Researcher: A lone phenylalanine sits among acidic side chains on the helical face of our target, a HEPN domain-containing protein from Deinococcus.

The target sequence is: MTPFEKARISLQAALQLLKASPSAQAHNQVVHHLHDAHDLIRPETKSGSTGQPFEPLKPKLLSFSQYQRHATEARDHTQEALDELEFMLEEGISAEWVNSIADSIHEAYEKL

The starting nanobody is: EVQLVESGGGLVQAGGSLRLSCVASGIQDEGYLKAWYRQPPGNERDWVATIALYHTLYADSVKGRFTVSRDNAKNTLYLQMNSLEPEDTATYYCWDFYQRIWGQGTLVTVSS

A model of the two together, with the target as the first chain:
Amino acid sequence: MTPFEKARISLQAALQLLKASPSAQAHNQVVHHLHDAHDLIRPETKSGSTGQPFEPLKPKLLSFSQYQRHATEARDHTQEALDELEFMLEEGISAEWVNSIADSIHEAYEKL
Amino acid sequence: EVQLVESGGGLVQAGGSLRLSCVASGIQDEGYLKAWYRQPPGNERDWVATIALYHTLYADSVKGRFTVSRDNAKNTLYLQMNSLEPEDTATYYCWDFYQRIWGQGTLVTVSS
Repeated sequence: MTPFEKARISLQAALQLLKASPSAQAHNQVVHHLHDAHDLIRPETKSGSTGQPFEPLKPKLLSFSQYQRHATEARDHTQEALDELEFMLEEGISAEWVNSIADSIHEAYEKL
Repeated sequence: EVQLVESGGGLVQAGGSLRLSCVASGIQDEGYLKAWYRQPPGNERDWVATIALYHTLYADSVKGRFTVSRDNAKNTLYLQMNSLEPEDTATYYCWDFYQRIWGQGTLVTVSS
């Protein structure tokens, strides 16, 4: 199973949790799934300014009230990452696609 | 159930512009990912551009010249084509990623 296929599984898991009723356990699991998906794909990213792969997502302190306020936005960004990944897997991999997917994961992560 | 109808094709001189439209009929609540493909005469369909909820991506051959956009209130996808070249001559199709359906296409002919 390729890193991209593993990342798809992690994004699907995160998305399923974001669609369900919020809980602190779900919050923690979503954050880990997004982090894992980002780590799996970021080696194939390429920064326009440095030419290097994107940096890992930084660890964050979890606030359940922030999760409750932003779960819908995080869900939308997670869905976008999954859609872009699935489309890229059909059309062929490129750094521009992988960058876009990583950006979507980062946006979802930041909202939580 | 869902149908896609492309329009706006025609004959245009090199350097000219056209705007294509793709109108979707039927109610859909999932997925924002739509794409434009083109099929040059006697050739396979090639990917042109993709629009998702937040991101757009373009084939290298059209980047900077073509812009994809959408109007969700009208269920319409647009492709603005500028600086057209004879190599852009093709039948243009819109594609709904989730429904896996094509429109019937609209012909664009770019003359020298």

Modeller: That is target Phe87, numbering each chain sequentially rather than by antibody convention. Binder Leu33, Ala35, Trp47, Thr50 and Phe97 surround it, while CDR2 lies against target Glu80. All structures and binding outcomes here are computed, with no measurements behind them.

Researcher: Taking the starting nanobody as the incumbent, what do L53R, Y54F and Y98H together do to binding?

Modeller: They are predicted to improve it, and this mutant becomes the incumbent. In CDR2, Arg53 adds a salt bridge to target Asp76, while Phe54 keeps tyrosine's contacts. In CDR3, His98 retains a hydrogen bond to target Asp83 with less packing. The new charge pair may help, but no mutation is isolated.

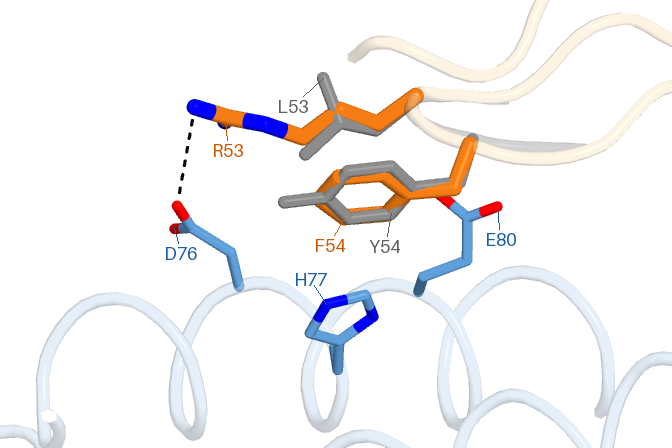
Y54F and L53R beside target Asp76, His77 and Glu80, with old side chains gray, new ones orange and target residues blue. These views use one predicted model apiece and draw its polar contacts as dashes; only those that persist from model to model count as bonds in the text.

Researcher: Suppose F54V, H55F and F97L are introduced. What happens?

Modeller: Predicted binding weakens greatly, so the incumbent stays. Its His55 hydrogen-bonds to target Glu80, Glu84, Ser100 and Ser104, which a phenylalanine side chain cannot do. Two aromatic rings at the interface also go. The mutant cannot be placed reliably, and the blame cannot be divided.

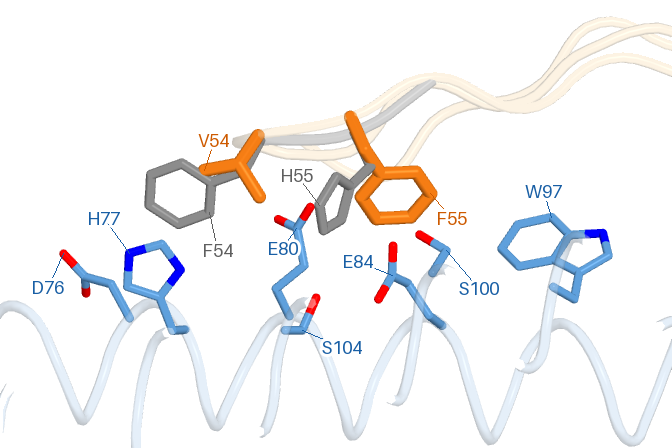
H55F and F54V overlaid on the incumbent's pose, near target Glu80, Glu84, Ser100 and Ser104.

Researcher: Is F54D worth synthesizing for tighter binding?

Modeller: No, it is predicted to bind far worse, with no dependable pose. Binder Phe54 rests against target Asp76, His77 and Glu80. Aspartate removes that broad surface and probably meets repulsion from both acids.

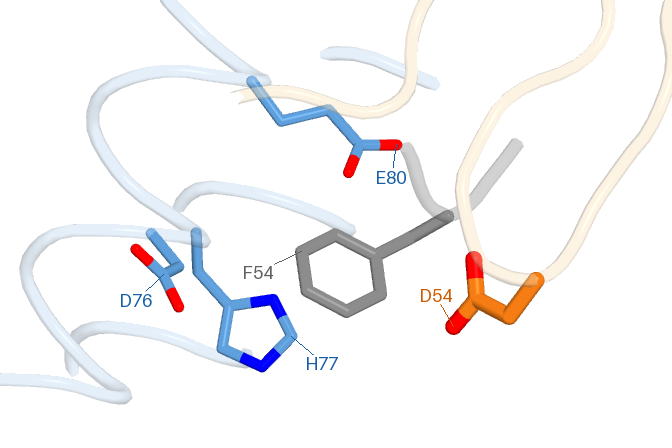
F54D with target Asp76, His77 and Glu80.

Researcher: Is A52L predicted to bind more strongly?

Modeller: Yes, it appears to, and it becomes the incumbent. Binder Ala52 reaches only target Glu80, whereas leucine also covers Asp83 and Glu84. Even acidic side chains offer carbon to pack against. That seems to outweigh losing binder Arg53's salt bridge and His55's hydrogen bonds to target Glu84 and Ser100.

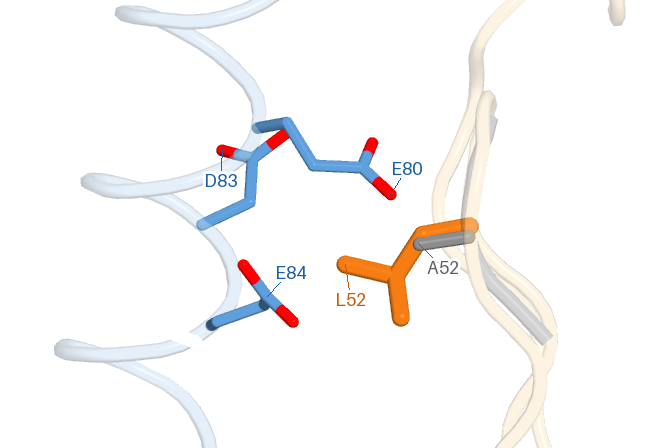
A52L with target Glu80, Asp83 and Glu84.

Researcher: Briefly, L52Y and binding?

Modeller: A severe predicted loss, so leucine stays. Tyrosine touches the same target acids, and binder Arg53 even regains its salt bridge. The contacts don't explain this, though the ring may be too bulky.

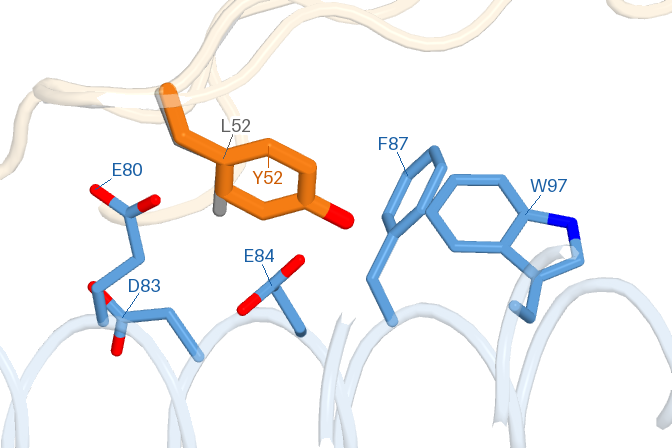
L52Y with target Glu80, Asp83, Glu84, Phe87 and Trp97.

Researcher: What happens if F97L goes in alone?

Modeller: Binding is expected to weaken sharply. Binder Phe97 spans target Glu86, Phe87 and Glu90, while leucine reaches only Phe87. Binder Leu33 and Ala35 also lose touch with target Phe87, suggesting that the CDR3 ring holds this hydrophobic cluster together.

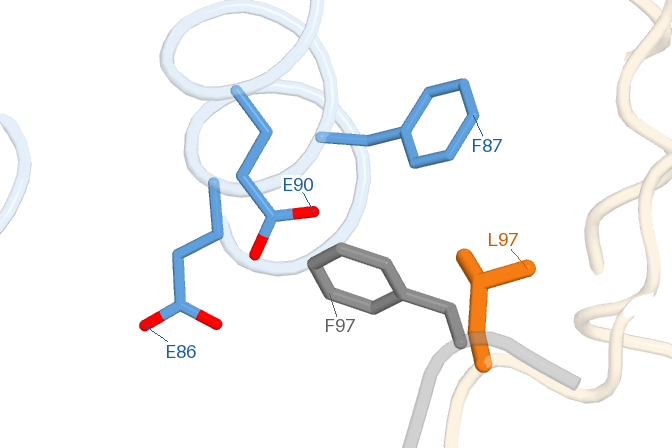
F97L with target Glu86, Phe87 and Glu90.

Researcher: Is L57H worth making?

Modeller: Yes, it is predicted to bind better and becomes the incumbent. In CDR2, Leu57 lies against target Glu96, Trp97 and Ser100. Histidine keeps the Trp97 contact and hydrogen-bonds to target Glu84 and Ser100, plausibly a better match for this partly polar patch. Binder Arg53's salt bridge also returns.

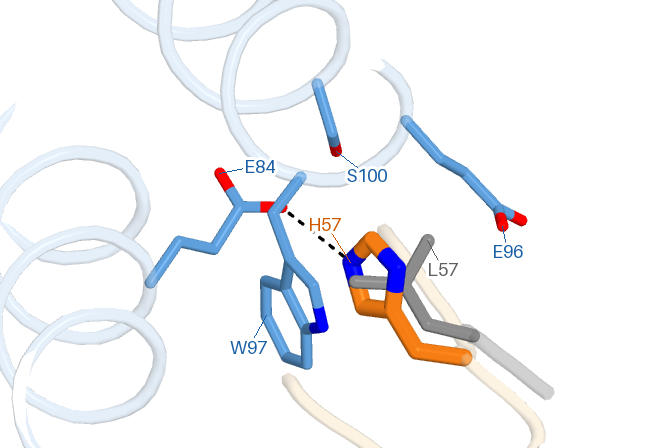
L57H with target Glu84, Glu96, Trp97 and Ser100.

Researcher: Is a mutant with L33Y, R53Y and F54Y predicted to bind more strongly?

Modeller: No, it appears much weaker. In CDR1, Tyr33 gains a hydrogen bond to target Asp83's backbone but leaves Phe87, as do binder Ala35 and Thr50. Binder Tyr53 forfeits the salt bridge, while Tyr54 keeps phenylalanine's contacts. Either the lost packing or the lost charge could matter.

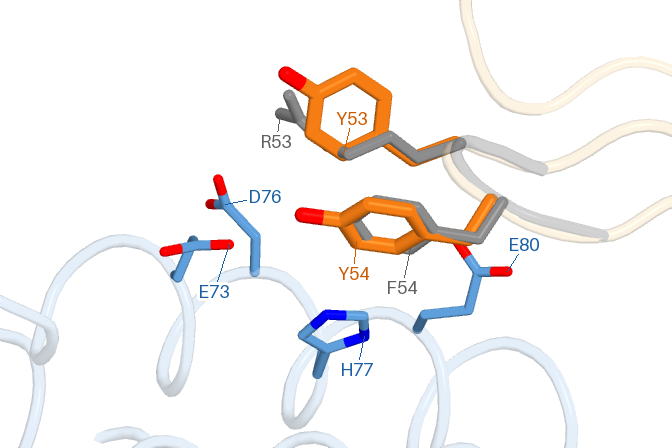
F54Y and R53Y with target Glu73, Asp76, His77 and Glu80.

Researcher: And binding with R53H, F97L and R100S?

Modeller: Heavily impaired, by prediction. Replacing the binder's arginines removes salt bridges to target Asp76 and Glu90, and binder Leu97 only grazes target Asp83. F97L already fares badly alone, so the arginines' share is uncertain.

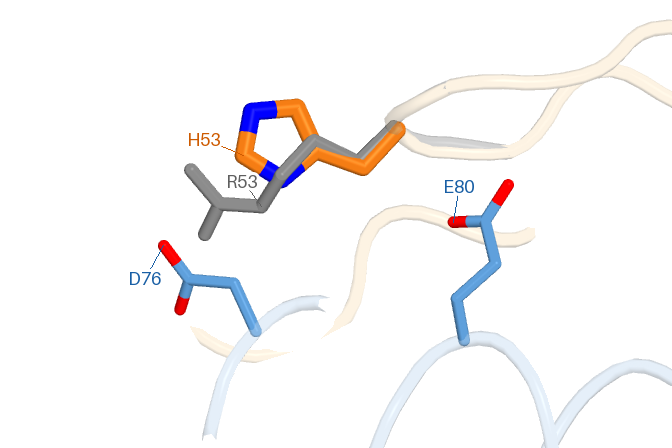
R53H with target Asp76 and Glu80.

Researcher: Suppose the binder carries H55T. What follows?

Modeller: Little change is expected, so histidine stays. Threonine preserves the backbone and side-chain hydrogen bonds to target Glu80 and also bonds to Glu84. A smaller polar residue apparently serves about as well.

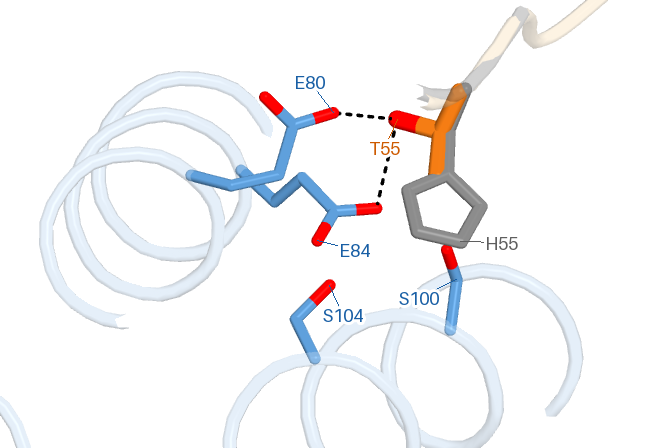
H55T with target Glu80, Glu84, Ser100 and Ser104.

Researcher: Does L52E merit synthesis if I want tighter binding?

Modeller: No, its modelled binding is worse. Glutamate sits close to target Glu80 and Glu84, which probably repel it, and loses leucine's contact with Asp83. Binder Ala35 and Thr50 also come away from target Phe87.

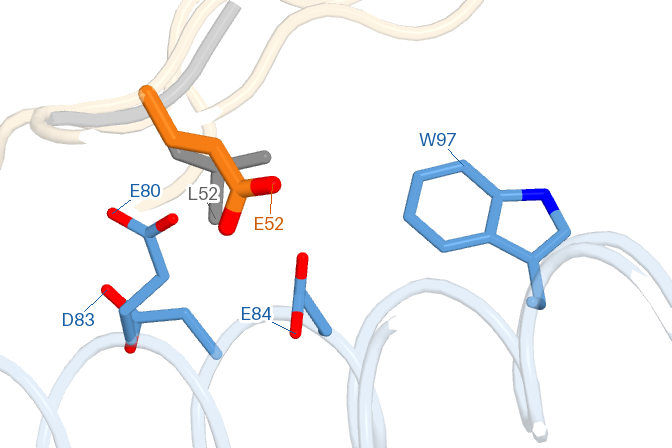
L52E with target Glu80, Asp83, Glu84 and Trp97.

Researcher: Are T50L, F54L and F97W together predicted to strengthen binding?

Modeller: No, they appear to weaken it greatly. Binder Leu50 and Trp97 keep their predecessors' partners, but Leu54 no longer reaches target Asp76. Binder Leu33 loses target Phe87, and binder His98 loses its hydrogen bond. No single mutation can be blamed.

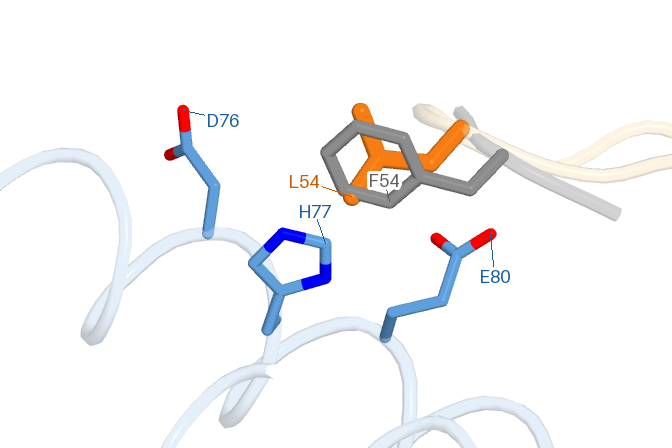
F54L with target Asp76, His77 and Glu80.

Researcher: In short, H98N and binding?

Modeller: Essentially no predicted effect, and the incumbent stands. Asparagine gives up the hydrogen bond to target Asp83 and finds no lasting partner, so that bond seems dispensable.

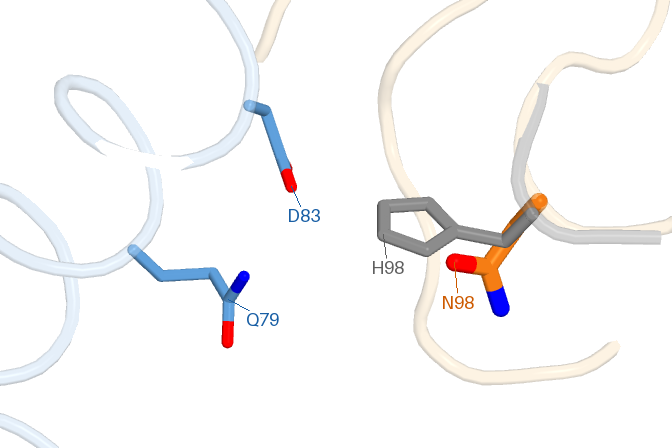
H98N with target Gln79 and Asp83.

Researcher: What if L52R is introduced?

Modeller: Binding is expected to fall steeply, and no convincing bound arrangement emerges. Arginine complements target Glu80, Asp83 and Glu84 in charge, but may be too long for the space leucine fills.

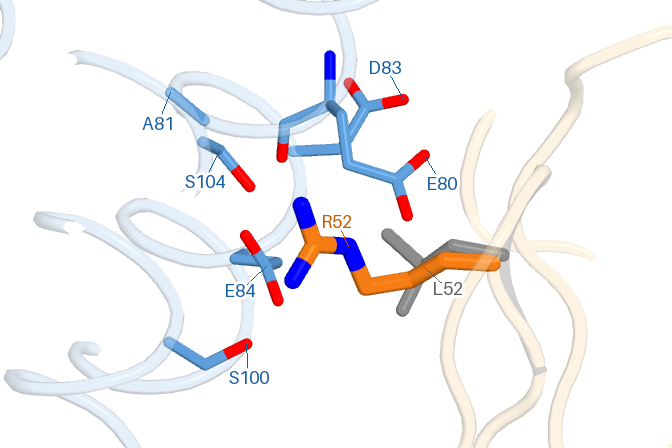
L52R overlaid on the incumbent's pose, near target Glu80, Ala81, Asp83 and Glu84.

Researcher: Is a mutant combining L33T, L52Q and F54Y worth making?

Modeller: No, its computed binding is far worse. Binder Thr33 hydrogen-bonds to target Asp83, and binder Gln52 to target Glu80's backbone, while binder Tyr54 keeps the ring's contacts. However, binder Gln52, Tyr37 and Phe97 lose packing against target Asp83, Glu91 and Glu90, respectively. The new bonds may not repay that collective loss.

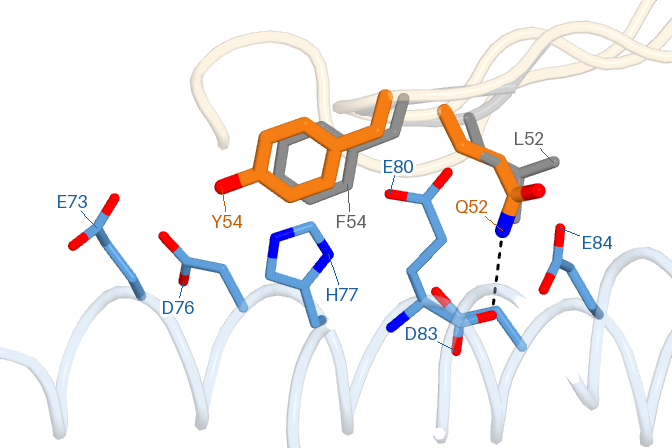
F54Y and L52Q with target Asp76, His77, Glu80, Asp83 and Glu84.

Researcher: With binder His57 now in place, is L52Y predicted to bind more strongly?

Modeller: No, it again appears far weaker. This time tyrosine loses target Glu84, and binder Thr50 loses target Phe87. The same outcome in both backgrounds supports a poor fit for the ring.

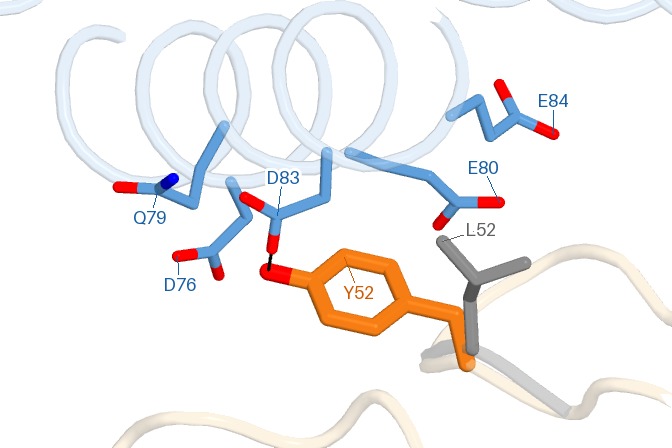
L52Y with target Glu80, Asp83 and Glu84.

Researcher: What does F97V do to binding?

Modeller: It is predicted to impair it. Valine keeps target Phe87 but misses Glu86 and Glu90, and binder Leu33's Phe87 contact and binder Arg53's salt bridge disappear. Like leucine, it seems to cover too little surface, though the contacts don't clearly explain its milder penalty.

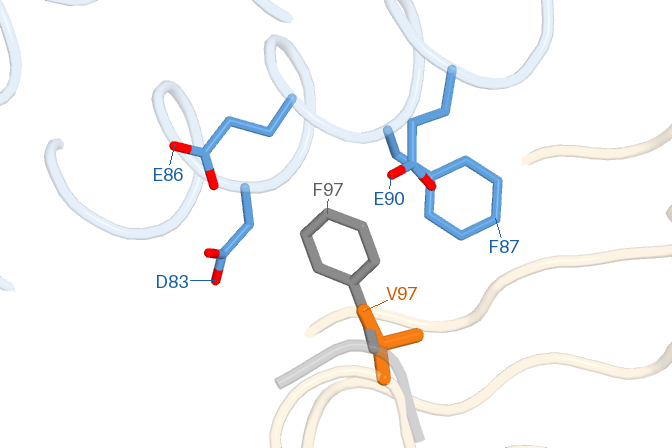
F97V with target Asp83, Glu86, Phe87 and Glu90.

Researcher: Suppose T50V goes in. What happens?

Modeller: Predicted binding hardly changes, so threonine stays. Similarly shaped valine still sits against target Phe87 and Trp97, suggesting that shape matters more than the hydroxyl at this CDR2 position.

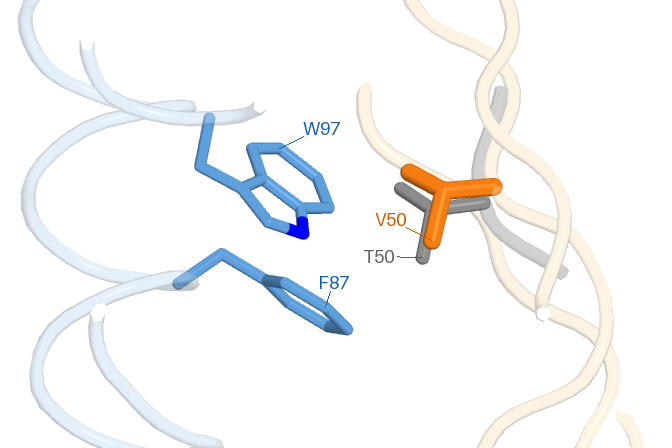
T50V with target Phe87 and Trp97.

Researcher: Is F54R worth synthesizing?

Modeller: No, it is expected to bind worse. Arginine keeps target His77 and Glu80 but loses Asp76 and forms no salt bridge. Nearby, the hydrogen bond to target Ser100 passes from binder His57 to His55. Taken with F54D, this suggests that a ring suits the spot better than either charge.

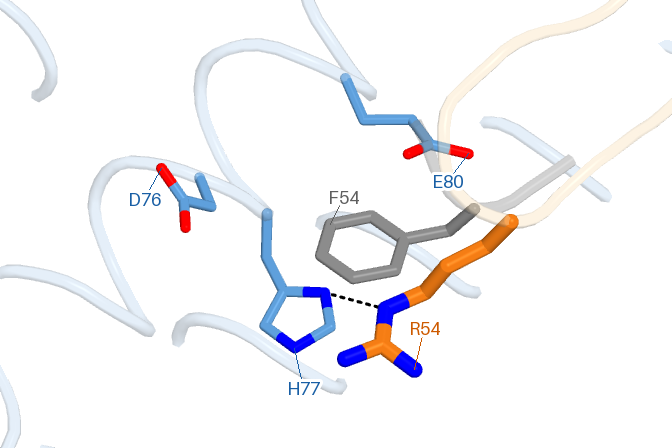
F54R with target Asp76, His77 and Glu80.

Researcher: Which design is best overall?

Modeller: The incumbent carrying A52L, L53R, Y54F, L57H and Y98H. It is predicted to bind far better than the start, with a confidently modelled interface.

Its sequence is: EVQLVESGGGLVQAGGSLRLSCVASGIQDEGYLKAWYRQPPGNERDWVATILRFHTHYADSVKGRFTVSRDNAKNTLYLQMNSLEPEDTATYYCWDFHQRIWGQGTLVTVSS

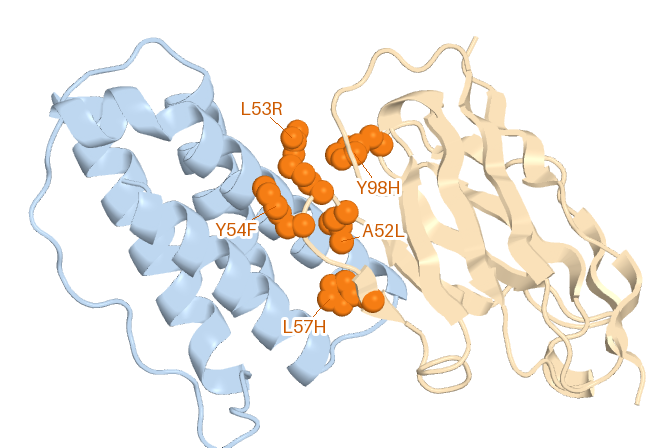
The final complex, with the target pale blue, the binder pale orange and side chains that differ from the start as orange spheres.

Researcher: What does this target want from a binder?

Modeller: The predictions favor well-fitted packing, however acidic the surface. At binder position 52, that means leucine against target Glu80, Asp83 and Glu84. They favor phenylalanine at binder 54, across target Asp76, His77 and Glu80, and at binder 97, in the cluster around target Phe87. Histidine suits binder 57, touching target Trp97 while hydrogen-bonding to Glu84 and Ser100.

Binder Arg53 and Arg100 pair with target Asp76 and Glu90, though neither is tested alone. The binder tolerates valine at 50, threonine at 55 and asparagine at 98. The predictions argue against tyrosine or charged residues at binder 52, either charge at 54, and smaller aliphatic side chains at 97.